An aspartate sits on a helix of our target, between a glutamate and a pair of leucines, where both chains of the starting antibody Fv reach it. The target is a carrier domain-containing protein from Gammaproteobacteria bacterium SG8_31. Every structure and binding outcome here is computed, not measured.

The target: MATYEECLKIVRDVLGDQLEPGKTADEKDALVADLGMGSLQMLELVVEIEDLLDISLPLNQLPEIQTVEDFARMLESVSAGSSQ

The starting design: VH: QVQLVQSGAEVKKPGSSVKVSCKASGGTFIDSGISWVRQAPGQGLEWMGWIRVFTGRTNYAQKFQGRVIITADESSNTAYMELNSLKSEDTAVYYCAKVPGKLARLLGLSGIDALDIWGQGTMVTVSS VL: DIVLTQTPLSLPVSLGDQASISCRSSQSKEYEYRSTSLHWYLQKPGQSPKLLIYKVSNRASGVPDRFSGSGSGTDFTLKISRVEAEDLGVYFCSQLGKYRRITFGAGTKLELK

Predicted starting complex, target first:
């Protein structure tokens, strides 16, 4: 079970790998407005995280994910697995 | 089934450049990535970099940053690796290798950085 | 960049022996979540490498079940339950590091005694 801080680190690491060298993705950054994520880049992020962690992410929640924090909260929720 | 066919052997002088091609046949690699890996005679494998063909995004090994350029041409279904400022220690067999495509990932297959299909290799010899 | 240390570098065997090859990663604990990106390749003499095991323990298509991979964290193992002549060659592990850079181990040569 991963904490929010662990999930945030993973999301930031994976996004950072997709950004210019030396750039980071901060918790409050808007995925589209601040980081320039289009639909294909978002799918690529989801697929990469699913592959690294051997999990499935709820694709139907993606439209509600606006910030790096939102993505990390979604990842935390999935890693808990038992919210009901 | 996709096959990767590479350009032929080359002999180069120190200080020059080489550009090796890697053409996919039996399908396309537009939805996947191509890595370049070299192997000096009697040595192990050394990853050089990769390109994600759909986005054009590249990642290079630190050792080759600034000397290597990896590109892809969707219209010819061909990837290229150019290595500049050649030295004798660059003498090696250069392989291209394919990672799984996005369709494989959408179907739940994993190992997106695993190199599942390899070209036949291209010998590049750097000597004066 | 991460370093993959393979042991042994040379593994002499008789046909029918069990073989075990180790790959140890220098990946720091903060990146442990990437440990699943560990893959194995076999390069037979005069051939291109071929993918053998992906994501620690999954056999690639056509790979016999005498090959198995295991491990977690920084320590990974490839085992061959009964070595056959077609298994001879050099085995390499690989792992994905930061900036999506791939590292290979130095290789383990499986050869007849």
């Amino acid at each position: 079970m991963a904490t929010y801080e662990e999930c945030l680190k993973i999301v930031r690491d994976v996004l950072g790998d997709q950004l210019e060298p030396g750039k980071t993705a901060d918790e409050k950054d808007a995925l589209v407005a601040d980081l320039g994520m289009g639909s294909l880049q978002m799918l690529e992020l989801v697929v990469e995280i699913e592959d690294l962690l051997d999990i499935s992410l709820p694709l139907n929640q993606l439209p509600e994910i606006q910030t790096v924090e939102d993505f990390a909260r979604m990842l935390e929720s999935v890693s808990a697995g038992s919210s009901q | 089934q996709v096959q990767l066919v590479q350009s032929g052997a080359e002999v180069k002088k120190p200080g020059s450049s080489v550009k090796v091609s890697c053409k996919a046949s039996g399908g396309t690699f537009i939805d996947s990535g191509i890595s370049w890996v070299r192997q000096a005679p009697g040595q192990g494998l050394e990853w050089m970099g990769w390109i994600r063909v759909f986005t054009g995004r590249t990642n290079y090994a630190q050792k080759f940053q600034g000397r290597v350029i990896i590109t892809a041409d969707e219209s010819s279904n061909t990837a290229y690796m150019e290595l500049n400022s050649l030295k004798s220690e660059d003498t090696a067999v250069y392989y291209c290798a394919k990672v799984p495509g996005k369709l494989a990932r959408l179907l739940g297959l994993s190992g997106i950085d695993a190199l599942d299909i390899w070209g036949q290799g291209t010998m590049v010899t750097v000597s004066s | 960049d991460i370093v993959l240390t393979q042991t042994p570098l040379s593994l002499p065997v008789s046909l029918g022996d069990q073989a075990s090859i180790s790959c140890r990663s220098s990946q720091s604990k903060e990146y442990e979540y990437r440990s699943t990106s560990l893959h194995w390749y076999l390069q037979k003499p005069g051939q291109s490498p071929k993918l053998l095991i992906y994501k620690v323990s999954n056999r690639a298509s056509g790979v016999p079940d005498r090959f198995s991979g295991s491990g977690s964290g920084t320590d990974f193992t490839l085992k061959i339950s009964r070595v056959e002549a077609e298994d001879l060659g050099v085995y390499f592990c690989s792992q994905l590091g930061k900036y999506r850079r791939i590292t290979f181990g130095a290789g383990t040569k499986l050869e007849l005694k």

That aspartate is target D51. Numbering runs sequentially along each chain, with no antibody scheme. Each round makes its replacements in the running best.

Round 1 is heavy-chain I112D with light-chain Y33S+L96M. The isoleucine rests on target E48 and D51, the tyrosine touches target I10 and L53 and hydrogen-bonds to D13, and the leucine grazes target L52. Before this goes on an order sheet, tell me: does it hurt predicted binding?

Result: Yes, predicted binding suffers, and the starting design stays. No reliable pose emerges. Losing the aromatic ring could be responsible, as could placing an acid beside two target acids.

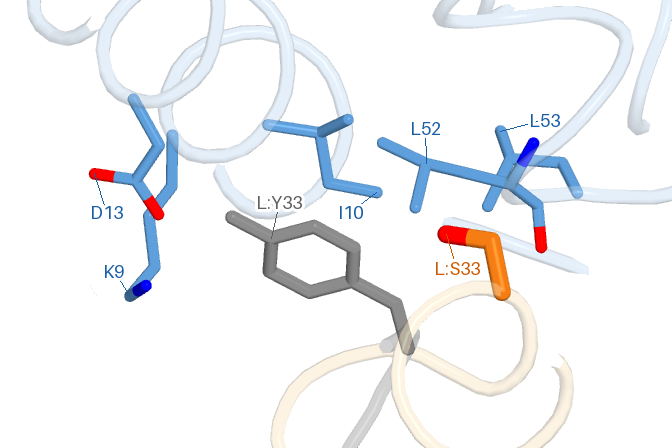
Light-chain Y33S is laid onto the earlier pose, with the old side chain gray, the new one orange, and target I10, D13 and L53 blue. Throughout, dashed lines are the polar contacts of just the one model drawn; the text goes by what most predictions agree on, which may be fewer bonds.

Round 2 is heavy-chain S110R+G111T, in CDR-H3, where both old residues only brush target D51. Is the interaction likely to be reinforced?

Result: Yes, the prediction is that it is reinforced, and both replacements carry forward. The arginine hydrogen-bonds to the backbone of target I55, while the threonine still only brushes D51. Heavy-chain D113 also no longer sits close to target D51, so the gain may reflect a new bond, less repulsion, or both.

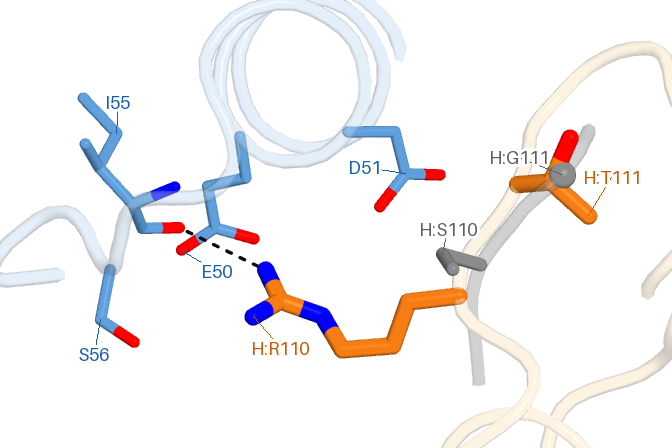
Heavy-chain S110R+G111T is shown with target E50, D51, I55 and S56.

Round 3 is light-chain G97K+Y99W, in CDR-L3. The glycine hardly meets target D17, and the tyrosine bonds to that aspartate through its own backbone. Do we expect this pair to enhance or reduce affinity?

Result: It is expected to reduce it, and the pair is dropped. The model cannot place the binder with confidence, so contacts offer no explanation.

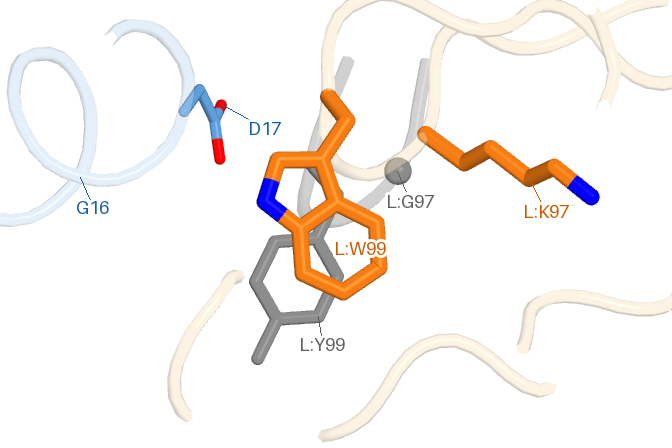
Light-chain G97K+Y99W is shown with target G16 and D17.

Round 4 is light-chain E30Q+Y31P+R100Y. The glutamate's backbone bonds to target K9, the tyrosine skims target K9 and D13, and the arginine lies against target D17 and forms a salt bridge with E48. Is the predicted effect on affinity positive, negative or null?

Result: Negative, so the running best stands. The pose is uncertain. Tyrosine cannot supply arginine's charge, and proline may distort CDR-L1, but we cannot separate these effects.

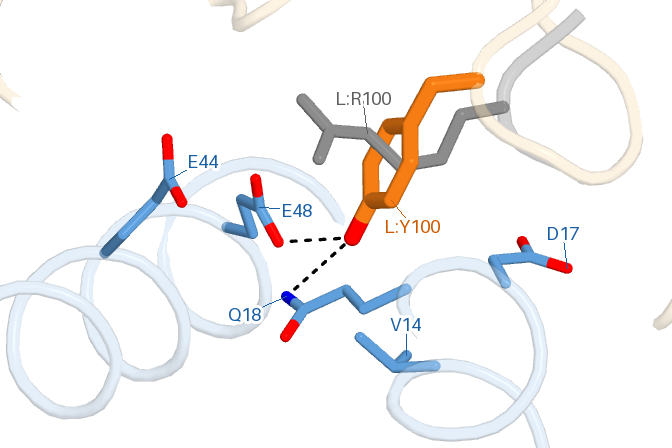
Light-chain R100Y is shown with target D17, E44 and E48.

Round 5 is heavy-chain T55L with light-chain S37R+Y99R. The threonine touches target L40, the serine has no lasting contact, and the tyrosine's backbone bonds to target D17. Can this variant out-bind the running best in the model?

Result: Yes, it can, and all three are kept. The leucine settles against target E44. Light-chain R37 pairs with target D51, bonds to the backbone of E48 and touches L52, while light-chain R99 keeps the bond to target D17 and adds contact with P21. Extra positive charge plausibly suits this acidic surface, though no single replacement can claim the credit.

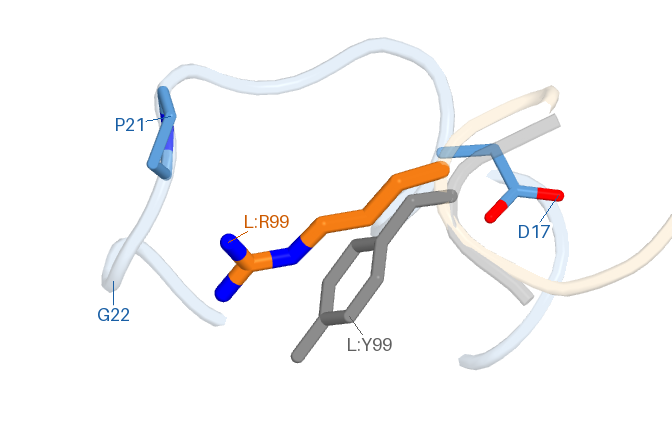
Light-chain Y99R is shown with target D17, P21 and G22.

Round 6 is heavy-chain I112V with light-chain Y33R. The isoleucine lies on target E48 and D51; the tyrosine covers target I10, D13 and L52 and hydrogen-bonds to D13. Does this variant weaken or strengthen the modelled association?

Result: It weakens it greatly and is discarded. No dependable pose is found. Valine is only one carbon shorter, so I suspect the lost ring more, but that is an inference.

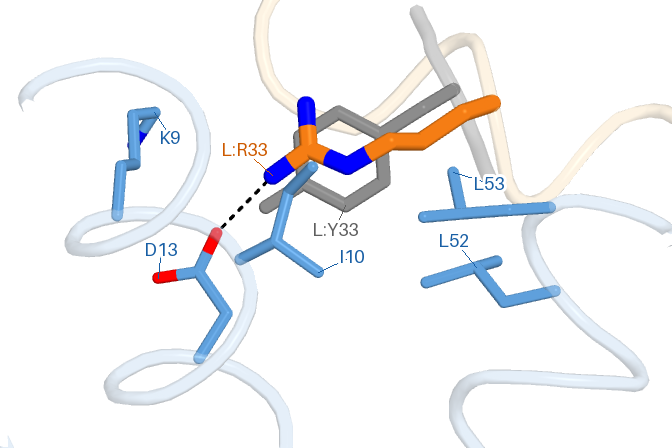
Light-chain Y33R is shown with target I10, D13 and L52.

Round 7 is heavy-chain R52D, replacing a CDR-H2 arginine that forms salt bridges with target E44 and E48. Before we order it, tell me: is it predicted to hurt binding?

Result: Yes, predicted binding suffers, and the arginine stays. The aspartate finds no stable partner, and heavy-chain L55 and I112 lose packing contacts. Reversing the charge probably turns attraction to the two glutamates into repulsion.

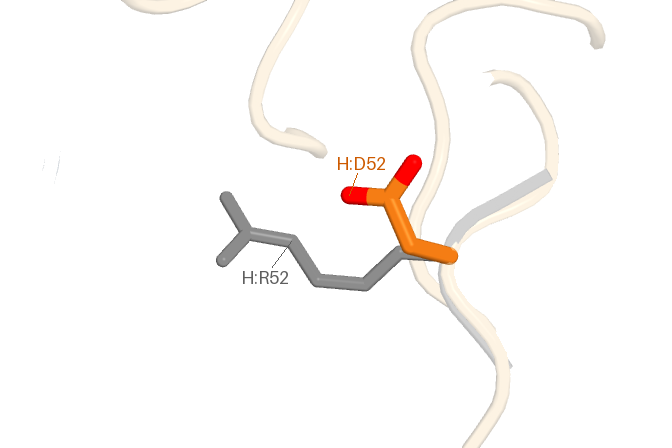
Heavy-chain R52D is shown with the old binder laid onto the new pose, and no target residue near enough to draw.

Round 8 is heavy-chain F54M, in CDR-H2, where the phenylalanine leans on target L40. Is this likely to reinforce the interaction?

Result: Yes, by the computation it is, and methionine joins the running best. Yet it only grazes target L40. A flexible side chain might be easier to accommodate, but the contacts do not explain the gain.

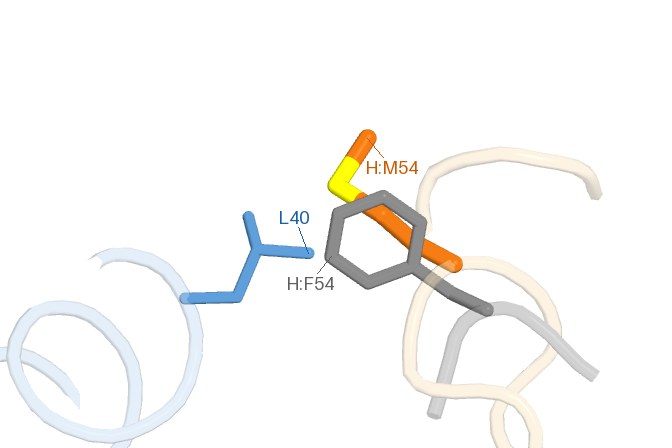
Heavy-chain F54M is shown with target L40.

Round 9 is light-chain R34S. This CDR-L1 arginine forms salt bridges with target D13 and D17. Is the replacement expected to be affinity-enhancing or affinity-reducing?

Result: Expected to be sharply reducing, so it is not kept. Serine merely brushes target L52. Both bridges vanish, along with hydrogen bonds from light-chain E30 and T36, which suggests that the arginine helps seat the whole loop.

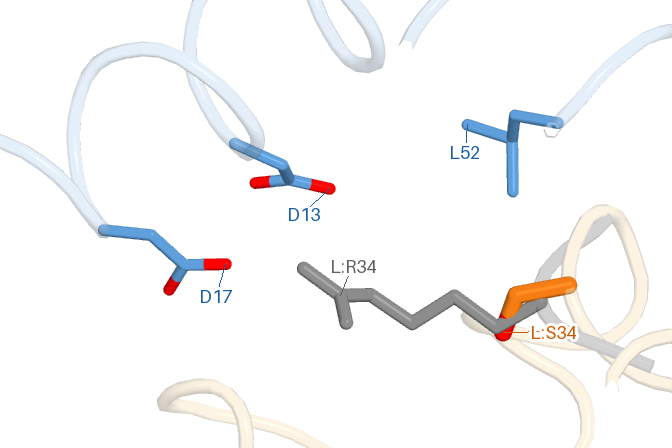
Light-chain R34S is shown with target D13, D17 and L52.

Round 10 is heavy-chain I112T with light-chain R37Q. The isoleucine contacts target E48 and D51; the arginine pairs with target D51, bonds to the E48 backbone and touches L52. Is the computed effect on affinity positive, negative or null?

Result: Positive, and both carry forward. Threonine and glutamine each hydrogen-bond to target D51, and the glutamine still touches L52. Two neutral donors may suit this carboxylate better than a salt bridge with a greasy neighbour.

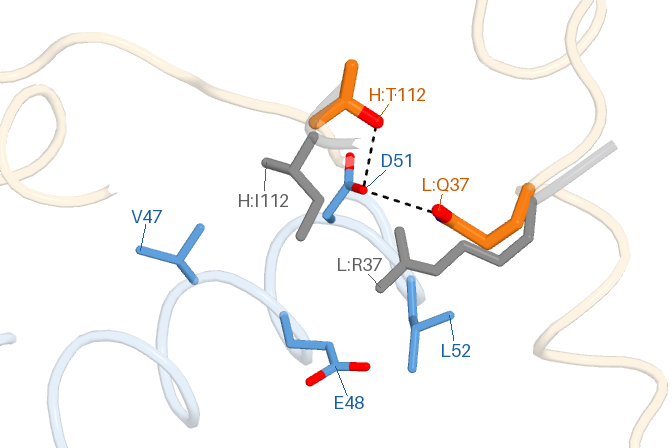
Heavy-chain I112T and light-chain R37Q are shown with target E48, D51 and L52.

Round 11 is heavy-chain L103Y+R105H, in CDR-H3. The leucine skims target L40 and L43. The arginine stretches across target L43, V47 and L59, pairs with E50 and bonds to the L57 backbone. Can this variant out-bind the running best in the prediction?

Result: No, it falls far short and is dropped. Tyrosine makes no lasting contact, and histidine manages only target V47 and a hydrogen bond to E50. It probably lacks arginine's reach and dependable charge.

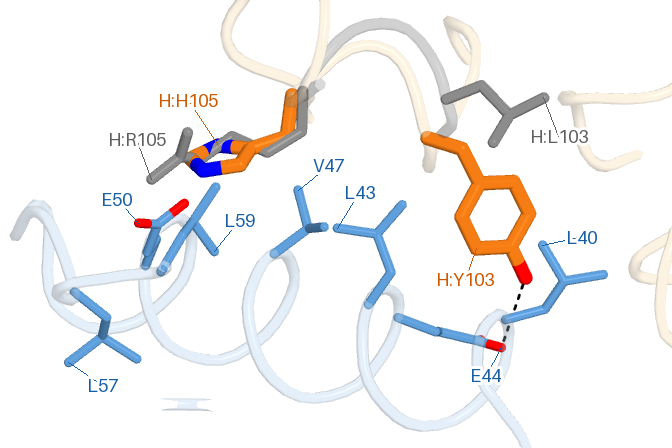
Heavy-chain L103Y+R105H is shown with target L43, V47, E50, L57 and L59.

Round 12 is heavy-chain R57K with light-chain R34Y. The first arginine bonds to the backbone of target Q18 and pairs with E20; the second engages target D13, D17 and L52. Does the predicted association weaken or strengthen?

Result: It weakens, and both arginines stay. Lysine bonds to the backbones of target D17 and L19 but misses E20, while tyrosine retains only target L52. The lost salt bridges are the likely cost.

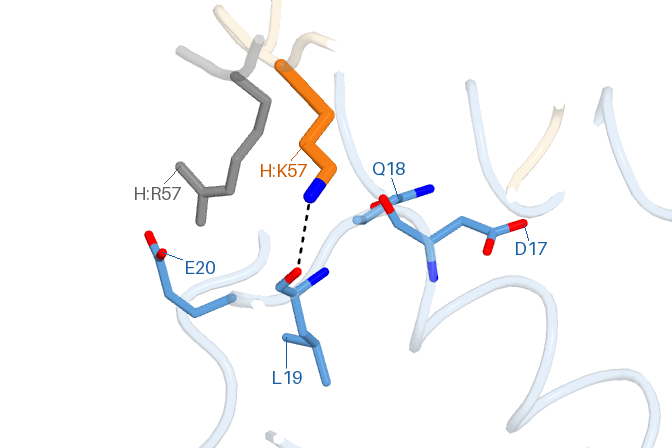
Heavy-chain R57K is shown with target D17, Q18, L19 and E20.

Round 13 is heavy-chain T111N, at a threonine that scarcely reaches target V47 and D51. Before ordering this one, should we expect it to hurt binding?

Result: Yes, predicted binding suffers badly, and threonine stays. Asparagine still grazes target D51, but heavy-chain T112 loses its bond to that aspartate and heavy-chain R105 leaves target L43. The damage may be indirect, through the shape of CDR-H3.

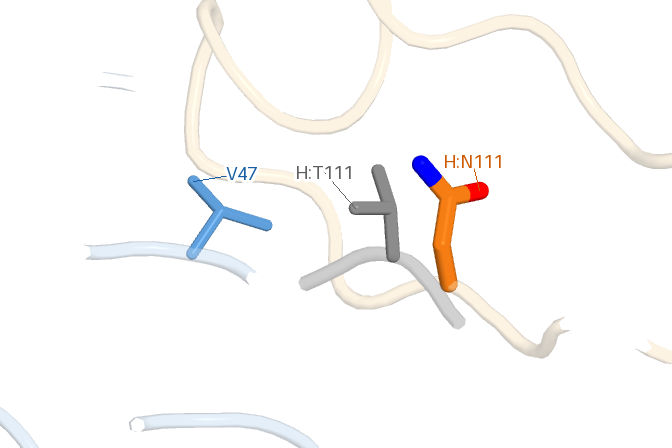
Heavy-chain T111N is shown with target V47.

Round 14 is light-chain Y33G+R34N. The tyrosine lies over target I10 and L52 and bonds to D13, and the arginine bridges target D13 and D17. Is the interaction likely to be reinforced?

Result: No, it is predicted to be severely undermined, and the running best holds. There is no trustworthy pose to inspect, but removing ring and charge together presumably costs CDR-L1 much of its grip.

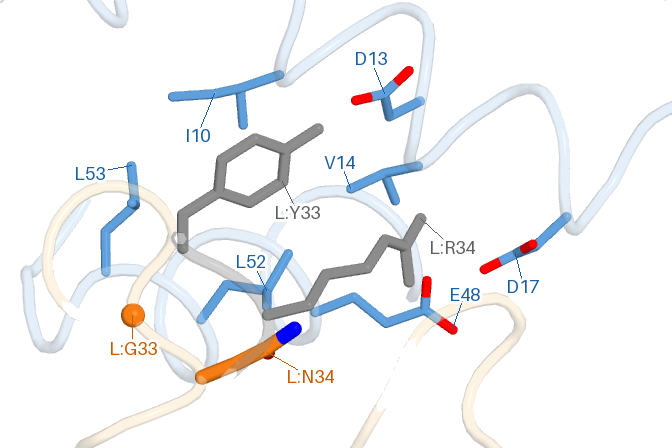
Light-chain Y33G+R34N is shown with target I10, D13, D17 and L52.

Round 15 is heavy-chain K102I with light-chain Q37L+R99Y. The lysine lies along target E44 and V47, and the glutamine bonds to target D51 and touches L52. The arginine bonds to target G16, D17 and L19 and rests on P21. Should we expect enhanced or reduced affinity?

Result: Expected to be greatly reduced, so none is kept. Isoleucine has no stable contact, leucine keeps only target L52, and tyrosine keeps only its backbone bond to target D17. Giving up two positive charges and several hydrogen bonds probably adds up.

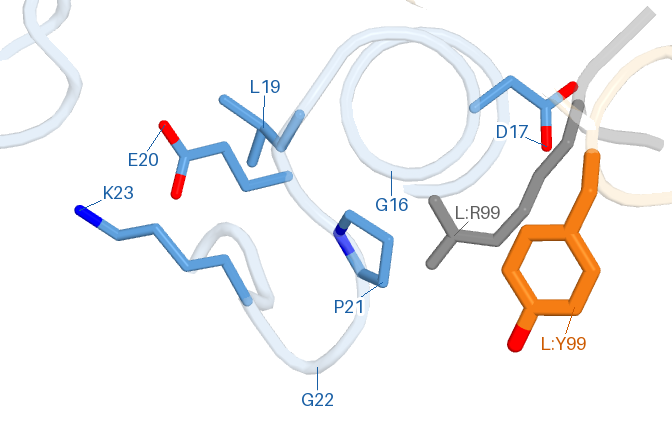
Light-chain R99Y is shown with target G16, D17, L19 and P21.

Round 16 is heavy-chain R110H+D113K. The arginine now only brushes target I55 and S56, and the aspartate sits near the like charge of target E48. Is the modelled effect on affinity positive, negative or null?

Result: Strongly negative, and the pair is dropped. Lysine does form a salt bridge with target D51, but histidine has no lasting contact and heavy-chain R105 lifts off target L43 and V47. A disturbed loop may outweigh the new bridge.

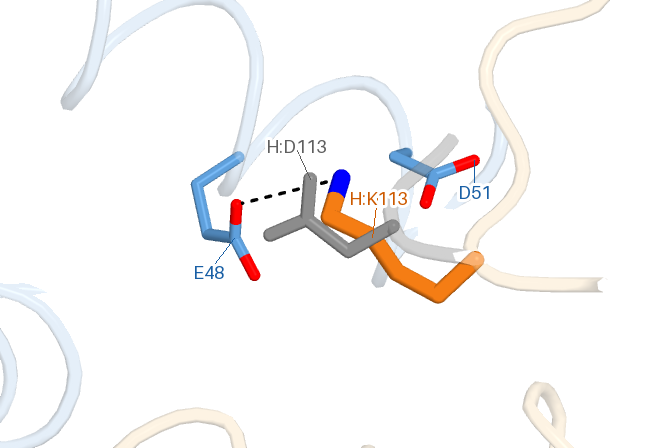
Heavy-chain D113K is shown with target E48 and D51.

Round 17 is light-chain R34K. The arginine pairs with target D13 and D17, bonds to the D13 backbone and touches L52. Can the lysine variant out-bind the running best in the model?

Result: No, it falls far short, and arginine stays. Lysine holds only target D17, and heavy-chain R105 loses its bridge to target E50. Charge alone seems insufficient: arginine's broad guanidinium group can serve several partners at once.

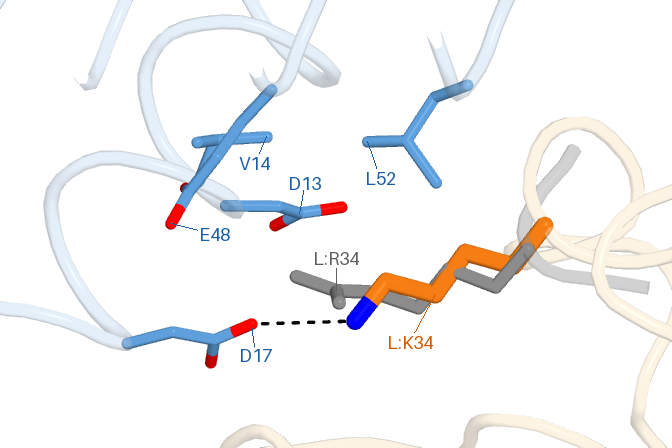
Light-chain R34K is shown with target D13, D17 and L52.

Round 18 is heavy-chain R110Y with light-chain Y33G. The arginine skims target I55 and S56, while the tyrosine covers target I10 and L52 and bonds to D13. Does this weaken or strengthen the computed association?

Result: It weakens it greatly and is not kept. The pose is unresolved, as in every round that replaces light-chain Y33, which points to that ring without isolating it.

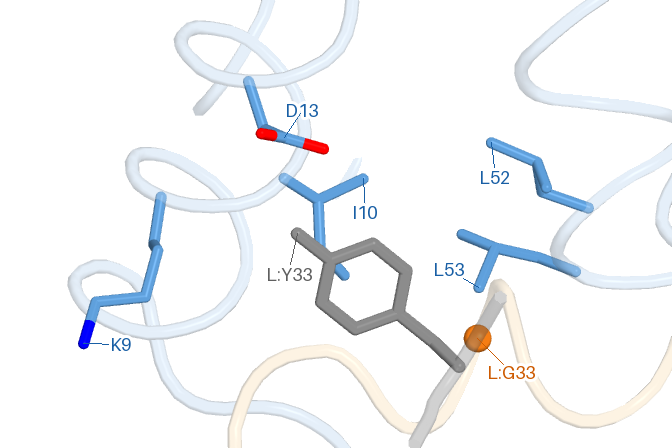
Light-chain Y33G is shown with target I10, D13 and L52.

The overall best is the round 10 design, predicted to bind far better than the start, with a confidently modelled interface. It carries heavy-chain F54M+T55L+S110R+G111T+I112T and light-chain S37Q+Y99R.

Its sequence: VH: QVQLVQSGAEVKKPGSSVKVSCKASGGTFIDSGISWVRQAPGQGLEWMGWIRVMLGRTNYAQKFQGRVIITADESSNTAYMELNSLKSEDTAVYYCAKVPGKLARLLGLRTTDALDIWGQGTMVTVSS VL: DIVLTQTPLSLPVSLGDQASISCRSSQSKEYEYRSTQLHWYLQKPGQSPKLLIYKVSNRASGVPDRFSGSGSGTDFTLKISRVEAEDLGVYFCSQLGKRRRITFGAGTKLELK

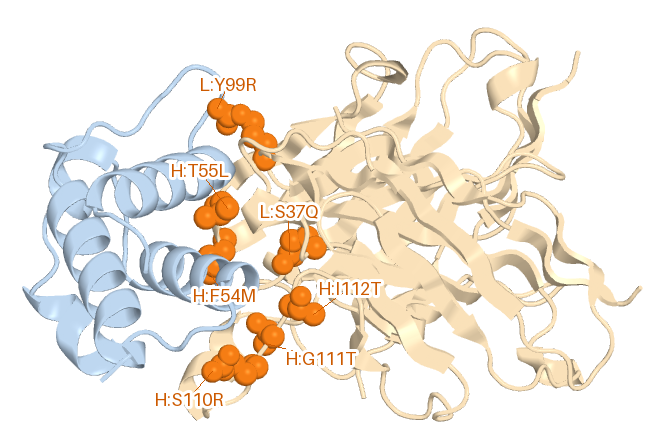
The final complex has the target in pale blue and the binder in pale orange, with side chains that differ from the start as orange spheres.

So what does this target want? The predictions favor arginines facing its acids, most clearly light-chain R34 at target D13 and D17, and heavy-chain R52 at target E44. Combined replacements also support heavy-chain R105 across target E50 and its hydrophobic neighbours, light-chain R100 at target E48, and light-chain R99 along the target backbone at G16 and L19.

They also favor methionine over phenylalanine at heavy-chain 54, beside target L40. With less certainty, they favor light-chain Y33 over target I10 and L52, and the neutral donors heavy-chain T112 and light-chain Q37 at target D51. They advise against putting acids opposite acids, treating lysine as a stand-in for an arginine with several partners, and assuming that a lightly contacting residue such as heavy-chain T111 is free to change.